# Mutating an antibody Fv against the decarboxylase UlaD

The target is 3-keto-L-gulonate-6-phosphate decarboxylase UlaD from Enterobacterales.

Target sequence: MLQVALDNQTMSDAYATTRLIADEVDIIEVGTILCVGEGVRAVRDLKALYPDKIVLADAKIADAGKILSRMCFEANADWVTVICCADINTAKGALEVAKEFGGDLQLN

Starting heavy chain (HC) and light chain (LC), each numbered sequentially: VH: QVQLQQPGSELVRPGASVKLSCKASGYTFAGYELHWVKQRPGQGLEWIGNIFPGLDVINYNEKFKRKATLTVDTSSNTAYMELSSLTSEDSAVYFCTVLNPRYWGQGTSVTVSS VL: DVVMTQTPLSLPVSLGDQASISCRSSQSISSSNGNSYLHWYLQKPGQSPKLLIYKASNRFSGVPDRFSGSGSGTDFTLKISRVEAEDLGVYFCSQYLHSPPTFGGGTKLEIK

The two are predicted to dock like this:
Amino acid sequence: MLQVALDNQTMSDAYATTRLIADEVDIIEVGTILCVGEGVRAVRDLKALYPDKIVLADAKIADAGKILSRMCFEANADWVTVICCADINTAKGALEVAKEFGGDLQLN
Amino acid sequence: QVQLQQPGSELVRPGASVKLSCKASGYTFAGYELHWVKQRPGQGLEWIGNIFPGLDVINYNEKFKRKATLTVDTSSNTAYMELSSLTSEDSAVYFCTVLNPRYWGQGTSVTVSS
Amino acid sequence: DVVMTQTPLSLPVSLGDQASISCRSSQSISSSNGNSYLHWYLQKPGQSPKLLIYKASNRFSGVPDRFSGSGSGTDFTLKISRVEAEDLGVYFCSQYLHSPPTFGGGTKLEIK
Repeated sequence: MLQVALDNQTMSDAYATTRLIADEVDIIEVGTILCVGEGVRAVRDLKALYPDKIVLADAKIADAGKILSRMCFEANADWVTVICCADINTAKGALEVAKEFGGDLQLN
Repeated sequence: QVQLQQPGSELVRPGASVKLSCKASGYTFAGYELHWVKQRPGQGLEWIGNIFPGLDVINYNEKFKRKATLTVDTSSNTAYMELSSLTSEDSAVYFCTVLNPRYWGQGTSVTVSS
Repeated sequence: DVVMTQTPLSLPVSLGDQASISCRSSQSISSSNGNSYLHWYLQKPGQSPKLLIYKASNRFSGVPDRFSGSGSGTDFTLKISRVEAEDLGVYFCSQYLHSPPTFGGGTKLEIK
């Protein structure tokens, strides 16, 4: 299973990169820079364009785990990241939301 | 590549316990949930529970709450499931699986025999 | 628990036939975001299950395009457009939305 990280600042650049490699990867990671630059629309738009791919929102959640993870899963993310140094309750809150949506959490 | 290595078989006596292992490689063990699934011949698949190694989160199917105990050893990237008070109904193949439901171990065949 | 009912239990086919397998859940496994959390697996003899379709209709990487999934709510279908020898085995559906996750009883795809 292959993963690509889209660490672009804009959707235009993310599309240009993804178009070149989509057929060769299983996981499209919406990188933290792209999440900041474009918001959760990046997740929604990439999942809509590549519905057969796993879309991982690399939000690097460090706080407000329930709210931030919910924003990503409502945008149809399959996975969301929480940093390993986050308060354990932040990670547990994000995990609870992930389960509500049938999604998964990655602890980094 | 993601791999989950399980022993092929275990022969155990009724009333005893067995501790099944699942050694993970090819991904960050602490960062994802690991699940256990039971398959008896002709009876399909049953979810036993899961454990998130990097968090203090363990969930059990109520049916298995008094049968199975899930633990991990993060230093060896190994998950364990202990089955207690074994009966013939516990004879089955037990799988571990991660990145739900994408990667499966090959399963351990447990035979409870007197 | 959400009961997953598969039909048929056994599906004899000739190679090259189209095959269709049904999975019905006892309650909706679709969420408000429009996703259906229904997955399909193939288990070949002596092997572990392998993911074929996730979220009702999405083919997993490396799965041939002759496999397709459809459905929503409580009624789901897996179709194989032309059965090949490597497609033989037992097919399971599952749901992972409601706790505990549950599986269908299986459909054995076998040669007539």

Every structure and every effect on binding described here comes from a computational prediction, with no laboratory measurement behind it.

## Step 1

The starting design is the first parent. It receives L to M at HC position 55 and N to Y at LC position 35. The leucine rests against target A91 and L107, and the asparagine hydrogen-bonds to target N76. This binder is predicted to bind far less avidly than the parent, which is kept. No reliable bound arrangement emerges, so contacts cannot explain the loss or assign it to either mutation.

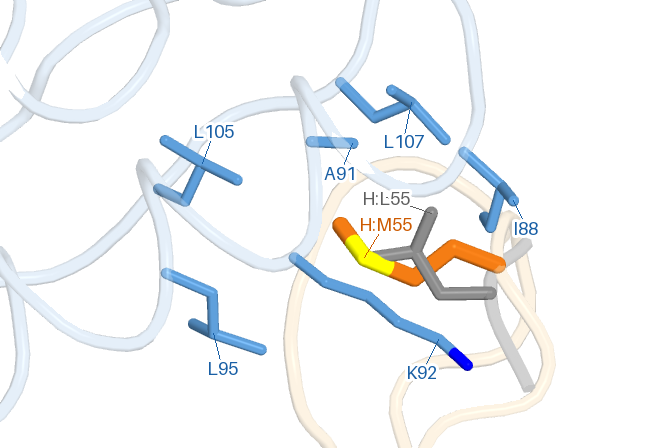
L to M at HC position 55, with the old side chain gray, the new one orange, and target residues including A91 and L107 blue. Here and below, any dashes link polar atoms that lie close in one sampled model; the text follows the consensus of the predictions, so the two can differ.

## Step 2

L to M at HC position 55 now comes alone, again replacing the leucine beside target A91 and L107. Relative to the parent, predicted binding deteriorates, and the mutation is dropped. The binder's placement is again uncertain, though flexible methionine may suit this patch less well than a branched side chain. The milder loss suggests that LC Y35 added to the damage in step 1.

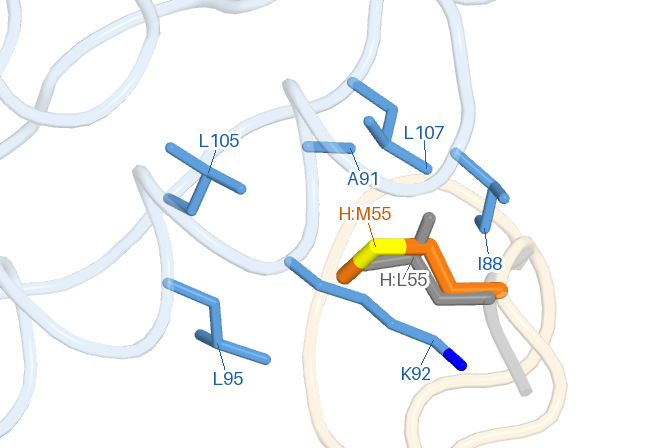
L to M at HC position 55, with target A91, L95 and L107.

## Step 3

The HC takes Y to R at position 32 and N to Q at position 100. The tyrosine contacts target W79 and Q106, hydrogen-bonding to the latter, while the asparagine only grazes target D104. Predicted binding goes up, and this design becomes the parent.

HC R32 preserves the tyrosine's contacts. HC Q100 lies against target D104, forms a backbone hydrogen bond with it, and also bonds to the backbone of target G102. Glutamine's extra reach plausibly helps, but the two mutations are not separated.

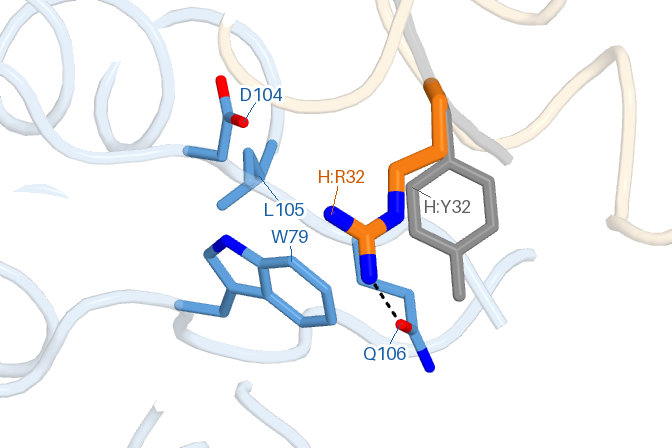
Y to R at HC position 32, with target W79, D104 and Q106.

## Step 4

The LC takes F to Y at position 60 and L to S at position 97, where the old residues touch target M1 and F101 respectively. With both in place, modelled binding is about the same, and the parent stays. LC Y60 still meets target M1, and LC S97 only brushes target K99 and E100. The leucine's contact may be dispensable, or offset by a new one between LC N33 and target E74.

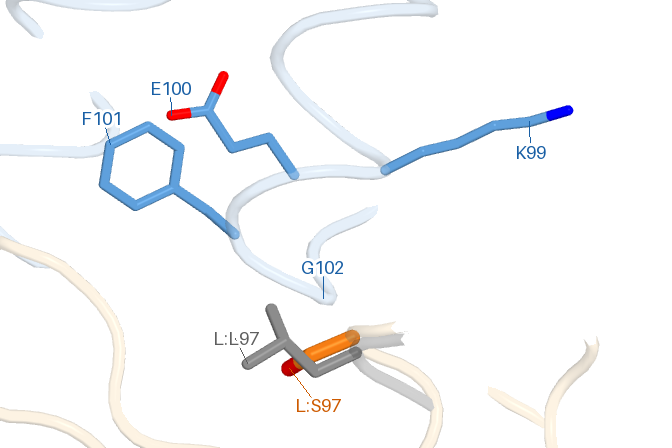
L to S at LC position 97, with target K99, E100 and F101.

## Step 5

R to S at HC position 32 shortens the side chain that lies against target W79 and hydrogen-bonds to target Q106. Once serine is in the sequence, affinity is expected to be lower, so arginine stays. HC S32 makes no lasting contact, and HC Q100 loses its backbone hydrogen bond with target D104. Serine is probably too short to reach the surface that both tyrosine and arginine cover.

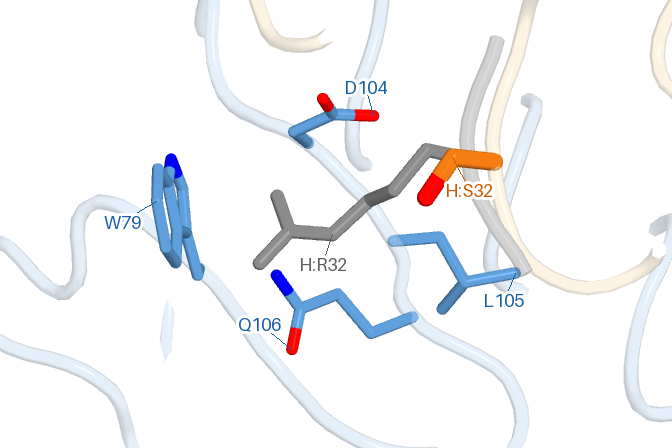
R to S at HC position 32, with target W79 and Q106.

## Step 6

G to F at HC position 31 adds a ring to a residue that hydrogen-bonds, backbone to backbone, with target L107. The variant is predicted to bind less avidly than the parent and is set aside. HC F31 keeps that bond and adds contacts with target C84, L107 and N108, so the contacts do not explain the loss. Perhaps the loop needs glycine's backbone freedom.

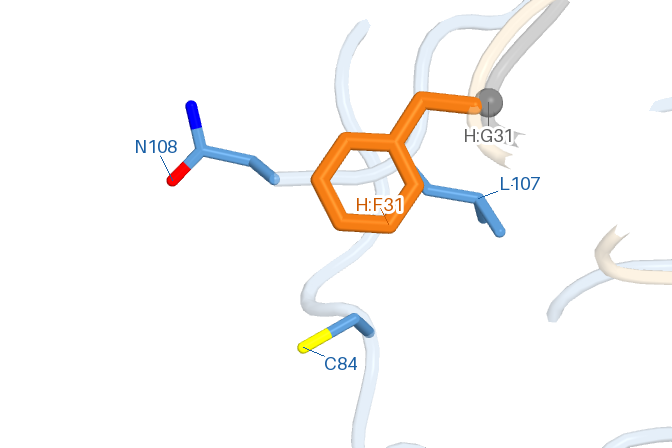
G to F at HC position 31, with target C84, L107 and N108.

## Step 7

Y to V at LC position 37 removes a ring that lies against target F101 and G102 and hydrogen-bonds to the F101 backbone. Relative to the parent, predicted binding improves greatly, and the mutation is carried forward.

LC V37 touches only target G102, while LC S31 now settles against target F101. HC Q100 loses its backbone hydrogen bond with target D104. Lost bonds hardly account for a gain, but one reading is that the smaller side chain lets the LC loop fit more comfortably around target F101.

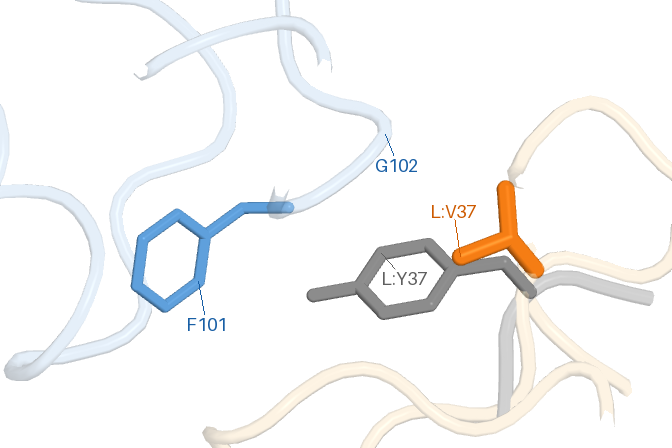
Y to V at LC position 37, with target F101 and G102.

## Step 8

R to S at HC position 32 is paired with K to R at LC position 55. In this parent, HC R32 contacts target W79 and Q106 and forms a salt bridge with target D104, while LC K55 bridges to target D78. Computed binding goes down, and neither is kept.

HC S32 only skims target L105 and Q106. LC R55 keeps the bridge but sits near the positive target K47. The serine could explain the loss, as in step 5, leaving the effect of LC R55 unclear.

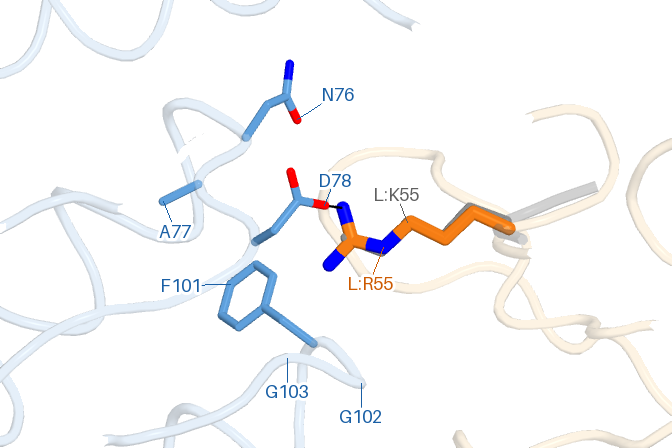
K to R at LC position 55, with target N76, A77 and D78.

## Step 9

S to W at LC position 32 enlarges a residue that scarcely reaches target F101. With tryptophan in place, predicted binding is weaker, and the parent is retained. LC W32 does rest against target F101, so the contact itself offers no explanation. Accommodating so large a ring may cost more than the added contact returns.

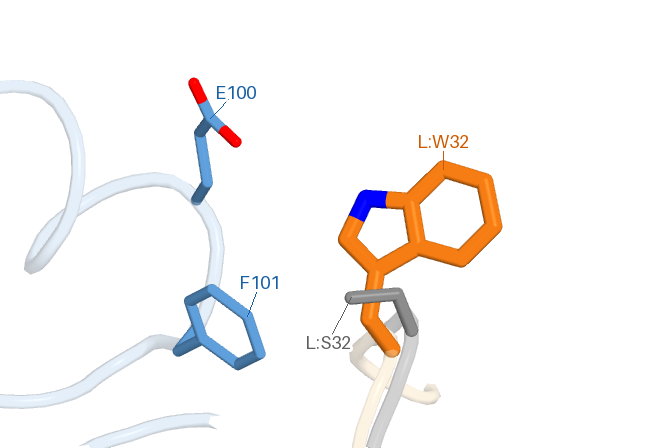
S to W at LC position 32, with target E100 and F101.

## Step 10

The HC takes L to I at both position 55 and position 99. The first leucine touches target A91 and L107, and the second touches target W79. Once both mutations are in, expected affinity is essentially unchanged, and the parent stays. HC I55 shifts to target I88, A91 and K92, while HC I99 remains on target W79. Both sites seem to tolerate another branched hydrophobic residue.

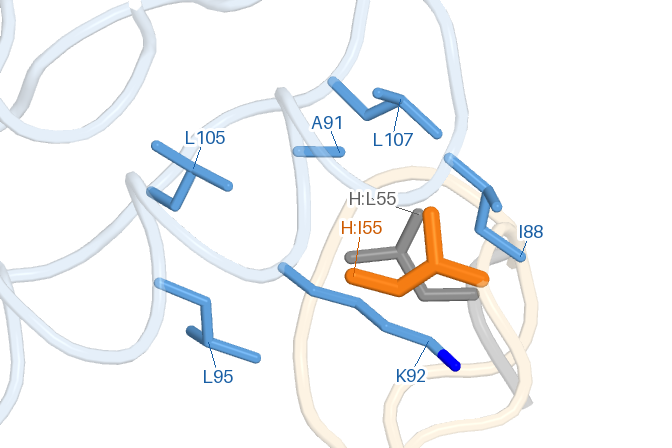
L to I at HC position 55, with target I88, A91, K92 and L107.

## Step 11

The LC takes S to F at position 31 and L to P at position 97, replacing two residues that touch target F101. This binder is predicted to bind far less avidly than the parent and is discarded. LC F31 contacts target E100 and F101, while LC P97 only grazes target K99 and E100. The ring may crowd the site, or proline may distort its loop; this step cannot distinguish the two.

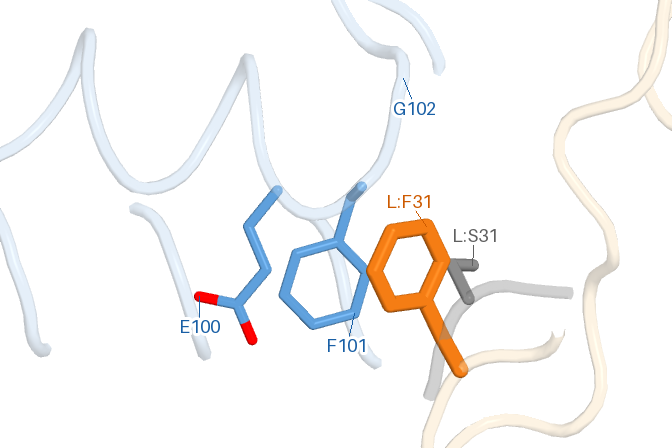
S to F at LC position 31, with target E100, F101 and G102.

## Step 12

F to G at HC position 52 accompanies N to Y at LC position 58. The phenylalanine lies across target L95, L105 and L107, and the asparagine lightly touches target P51 and D52. Relative to the parent, predicted binding deteriorates sharply, so both are dropped.

HC G52 has no stable contact, and the backbone bond between HC G31 and target L107 disappears. LC Y58 meets target K47 and P51. Uncovering the leucine patch is the likelier cause, though it is not tested alone.

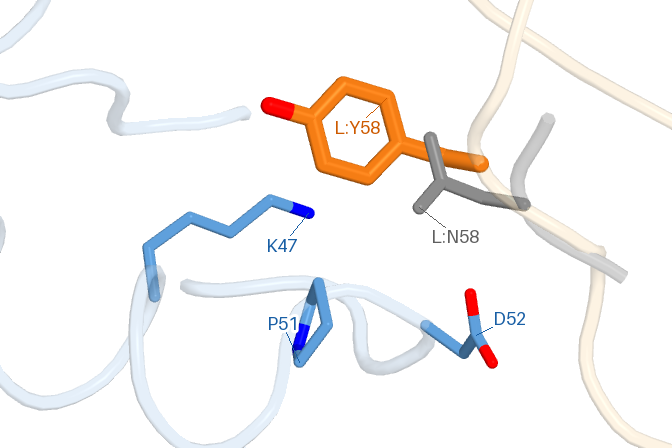
N to Y at LC position 58, with target K47, P51 and D52.

## Step 13

E to R at HC position 33 reverses a charge. The glutamate touches target L95 and forms a salt bridge with target K99, while sitting near the negative target D104. Modelled binding goes down steeply, and glutamate stays.

HC R33 keeps the L95 contact and bridges to target D104 instead. Elsewhere, the losses include the hydrogen bond from LC N35 to target N76. Salt bridges are apparently not interchangeable here, and pairing with target K99 seems to suit the surrounding interface better.

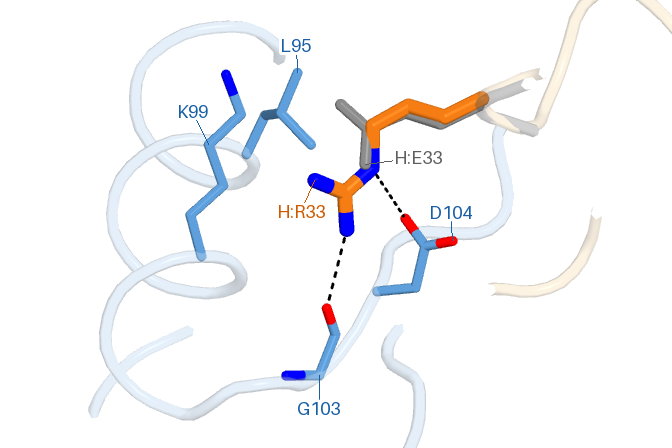
E to R at HC position 33, with target L95, K99 and D104.

## Step 14

L to I at HC position 99 comes alone, replacing the leucine against target W79. With isoleucine in place, predicted binding is about the same, and the parent is kept. HC I99 touches the same tryptophan, suggesting that hydrophobic contact there does not depend on where the side chain branches.

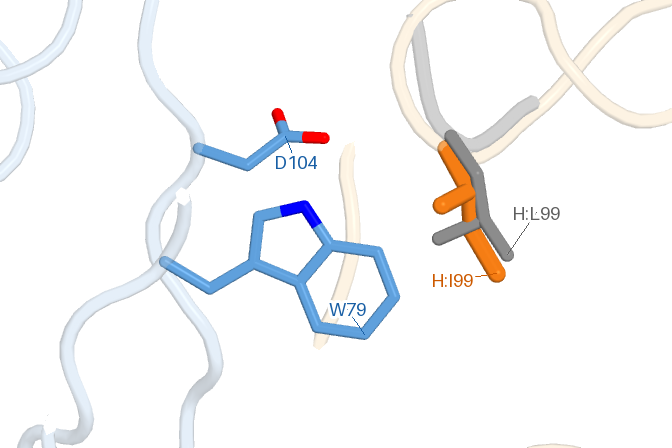
L to I at HC position 99, with target W79 and D104.

## Step 15

F to Y at HC position 52 joins S to N at LC position 31. The phenylalanine covers target L95, L105 and L107, and the serine touches target F101. Once both are in the sequence, computed affinity is roughly unchanged, and neither is adopted.

HC Y52 still covers the leucines and hydrogen-bonds to the backbones of target L105 and L107. LC N31 adds a bond to the backbone of target F101. These bonds may merely repay the cost of taking polar groups out of water.

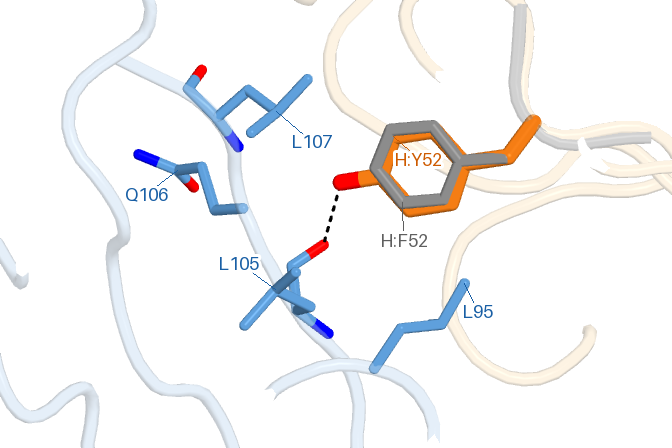
F to Y at HC position 52, with target L95, L105 and L107.

## Step 16

The HC takes L to D at position 55 and Y to M at position 103. The leucine contacts target A91 and L107, and the tyrosine contacts target M1. The variant is expected to bind far less avidly than the parent, which stays. HC D55 touches only target I88, and HC M103 makes no persistent contact. A charge beside a hydrophobic patch is probably costly, but losing the tyrosine may also contribute.

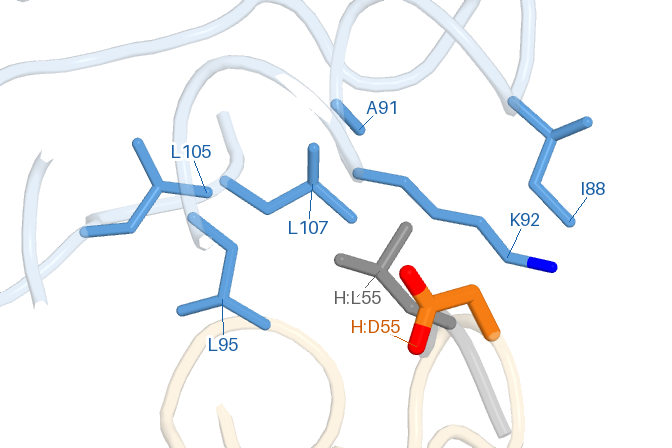
L to D at HC position 55, with target I88, A91 and L107.

## Step 17

The LC takes S to K at position 57 and N to V at position 58. Both old residues brush target D52, and the asparagine also grazes target P51. Predicted binding persists nearly unchanged, so the parent remains. LC K57 finds no steady partner despite the nearby acid. LC V58 rests on target D52, while LC Y54 loses its bond to that residue's backbone. These positions seem to contribute little.

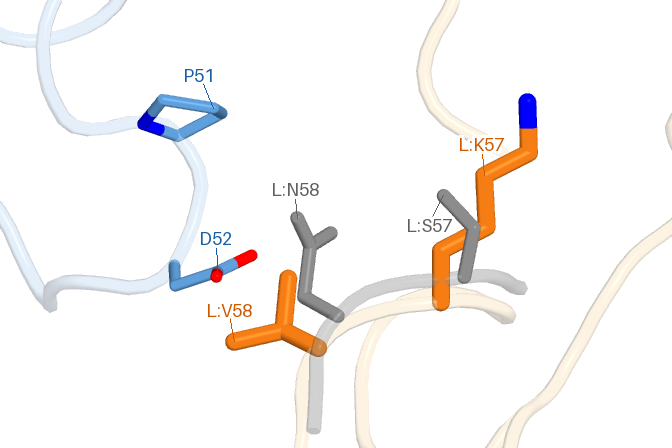
S to K at LC position 57 and N to V at LC position 58, with target P51 and D52.

## Step 18

V to D at HC position 57 is combined with Y to D at LC position 96. The valine lies against target K92 and L95, and the tyrosine hardly reaches target G102. Predicted binding goes up, and both mutations are kept.

HC D57 forms a salt bridge with target K99, while LC D96 remains at the margin of target G102. HC L55 gains contact with target K92, and HC E33 no longer sits close to the like charge of target D104. The new bridge is an appealing explanation, but neither mutation is tested alone.

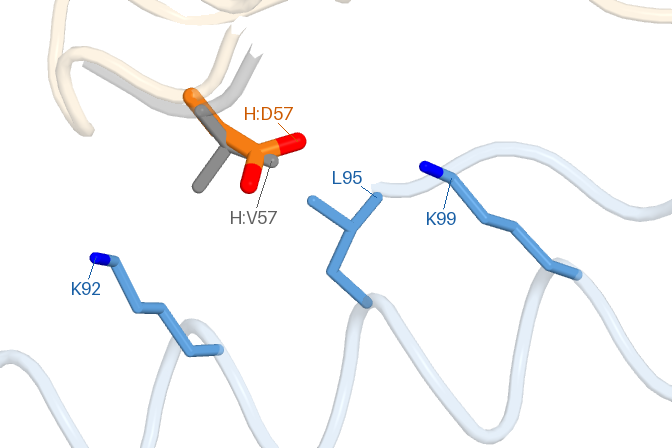
V to D at HC position 57, with target K92, L95 and K99.

## The resulting design

The best design is the one from step 18, with a confidently modelled interface and far better predicted binding than the start. Its HC carries Y to R at position 32, V to D at position 57 and N to Q at position 100. Its LC carries Y to V at position 37 and Y to D at position 96.

Final sequence: VH: QVQLQQPGSELVRPGASVKLSCKASGYTFAGRELHWVKQRPGQGLEWIGNIFPGLDDINYNEKFKRKATLTVDTSSNTAYMELSSLTSEDSAVYFCTVLQPRYWGQGTSVTVSS VL: DVVMTQTPLSLPVSLGDQASISCRSSQSISSSNGNSVLHWYLQKPGQSPKLLIYKASNRFSGVPDRFSGSGSGTDFTLKISRVEAEDLGVYFCSQDLHSPPTFGGGTKLEIK

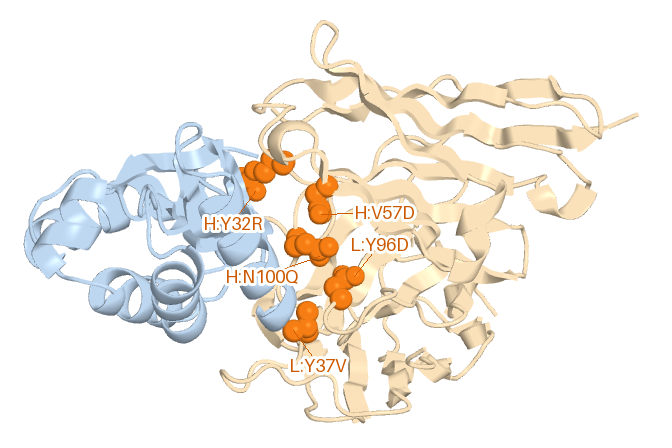
The final complex, with the target pale blue, the binder pale orange and side chains that differ from the start as orange spheres.

## What this target wants from a binder

The predictions favor hydrophobic cover around target A91, L95, L105 and L107, supplied by an aromatic ring at HC position 52 and leucine or isoleucine at HC position 55. Target W79 accepts either of those branched residues at HC position 99. HC position 32 does best with a side chain long enough to reach target W79 and Q106, and glycine is preferred to phenylalanine at HC position 31.

Among polar contacts, the predictions favor an acid at HC position 33 facing target K99. Aspartate at HC position 57 and glutamine at HC position 100 also belong to favored designs, though each arrives with a partner mutation. The best design retains LC N33 and N35 against target N76, and LC K55 against target D78. Near target F101 and G102, compact side chains fare best, with valine at LC position 37 giving the clearest single gain.

The predictions argue against adding bulky rings along LC positions 31 to 37, shortening HC R32 to serine, or reversing the charge of HC E33. Methionine at HC position 55 is disfavored, and paired mutations suggest avoiding an acid there or glycine at HC position 52. Extra contacts alone are a poor guide, since several variants gain them with no improvement in predicted binding.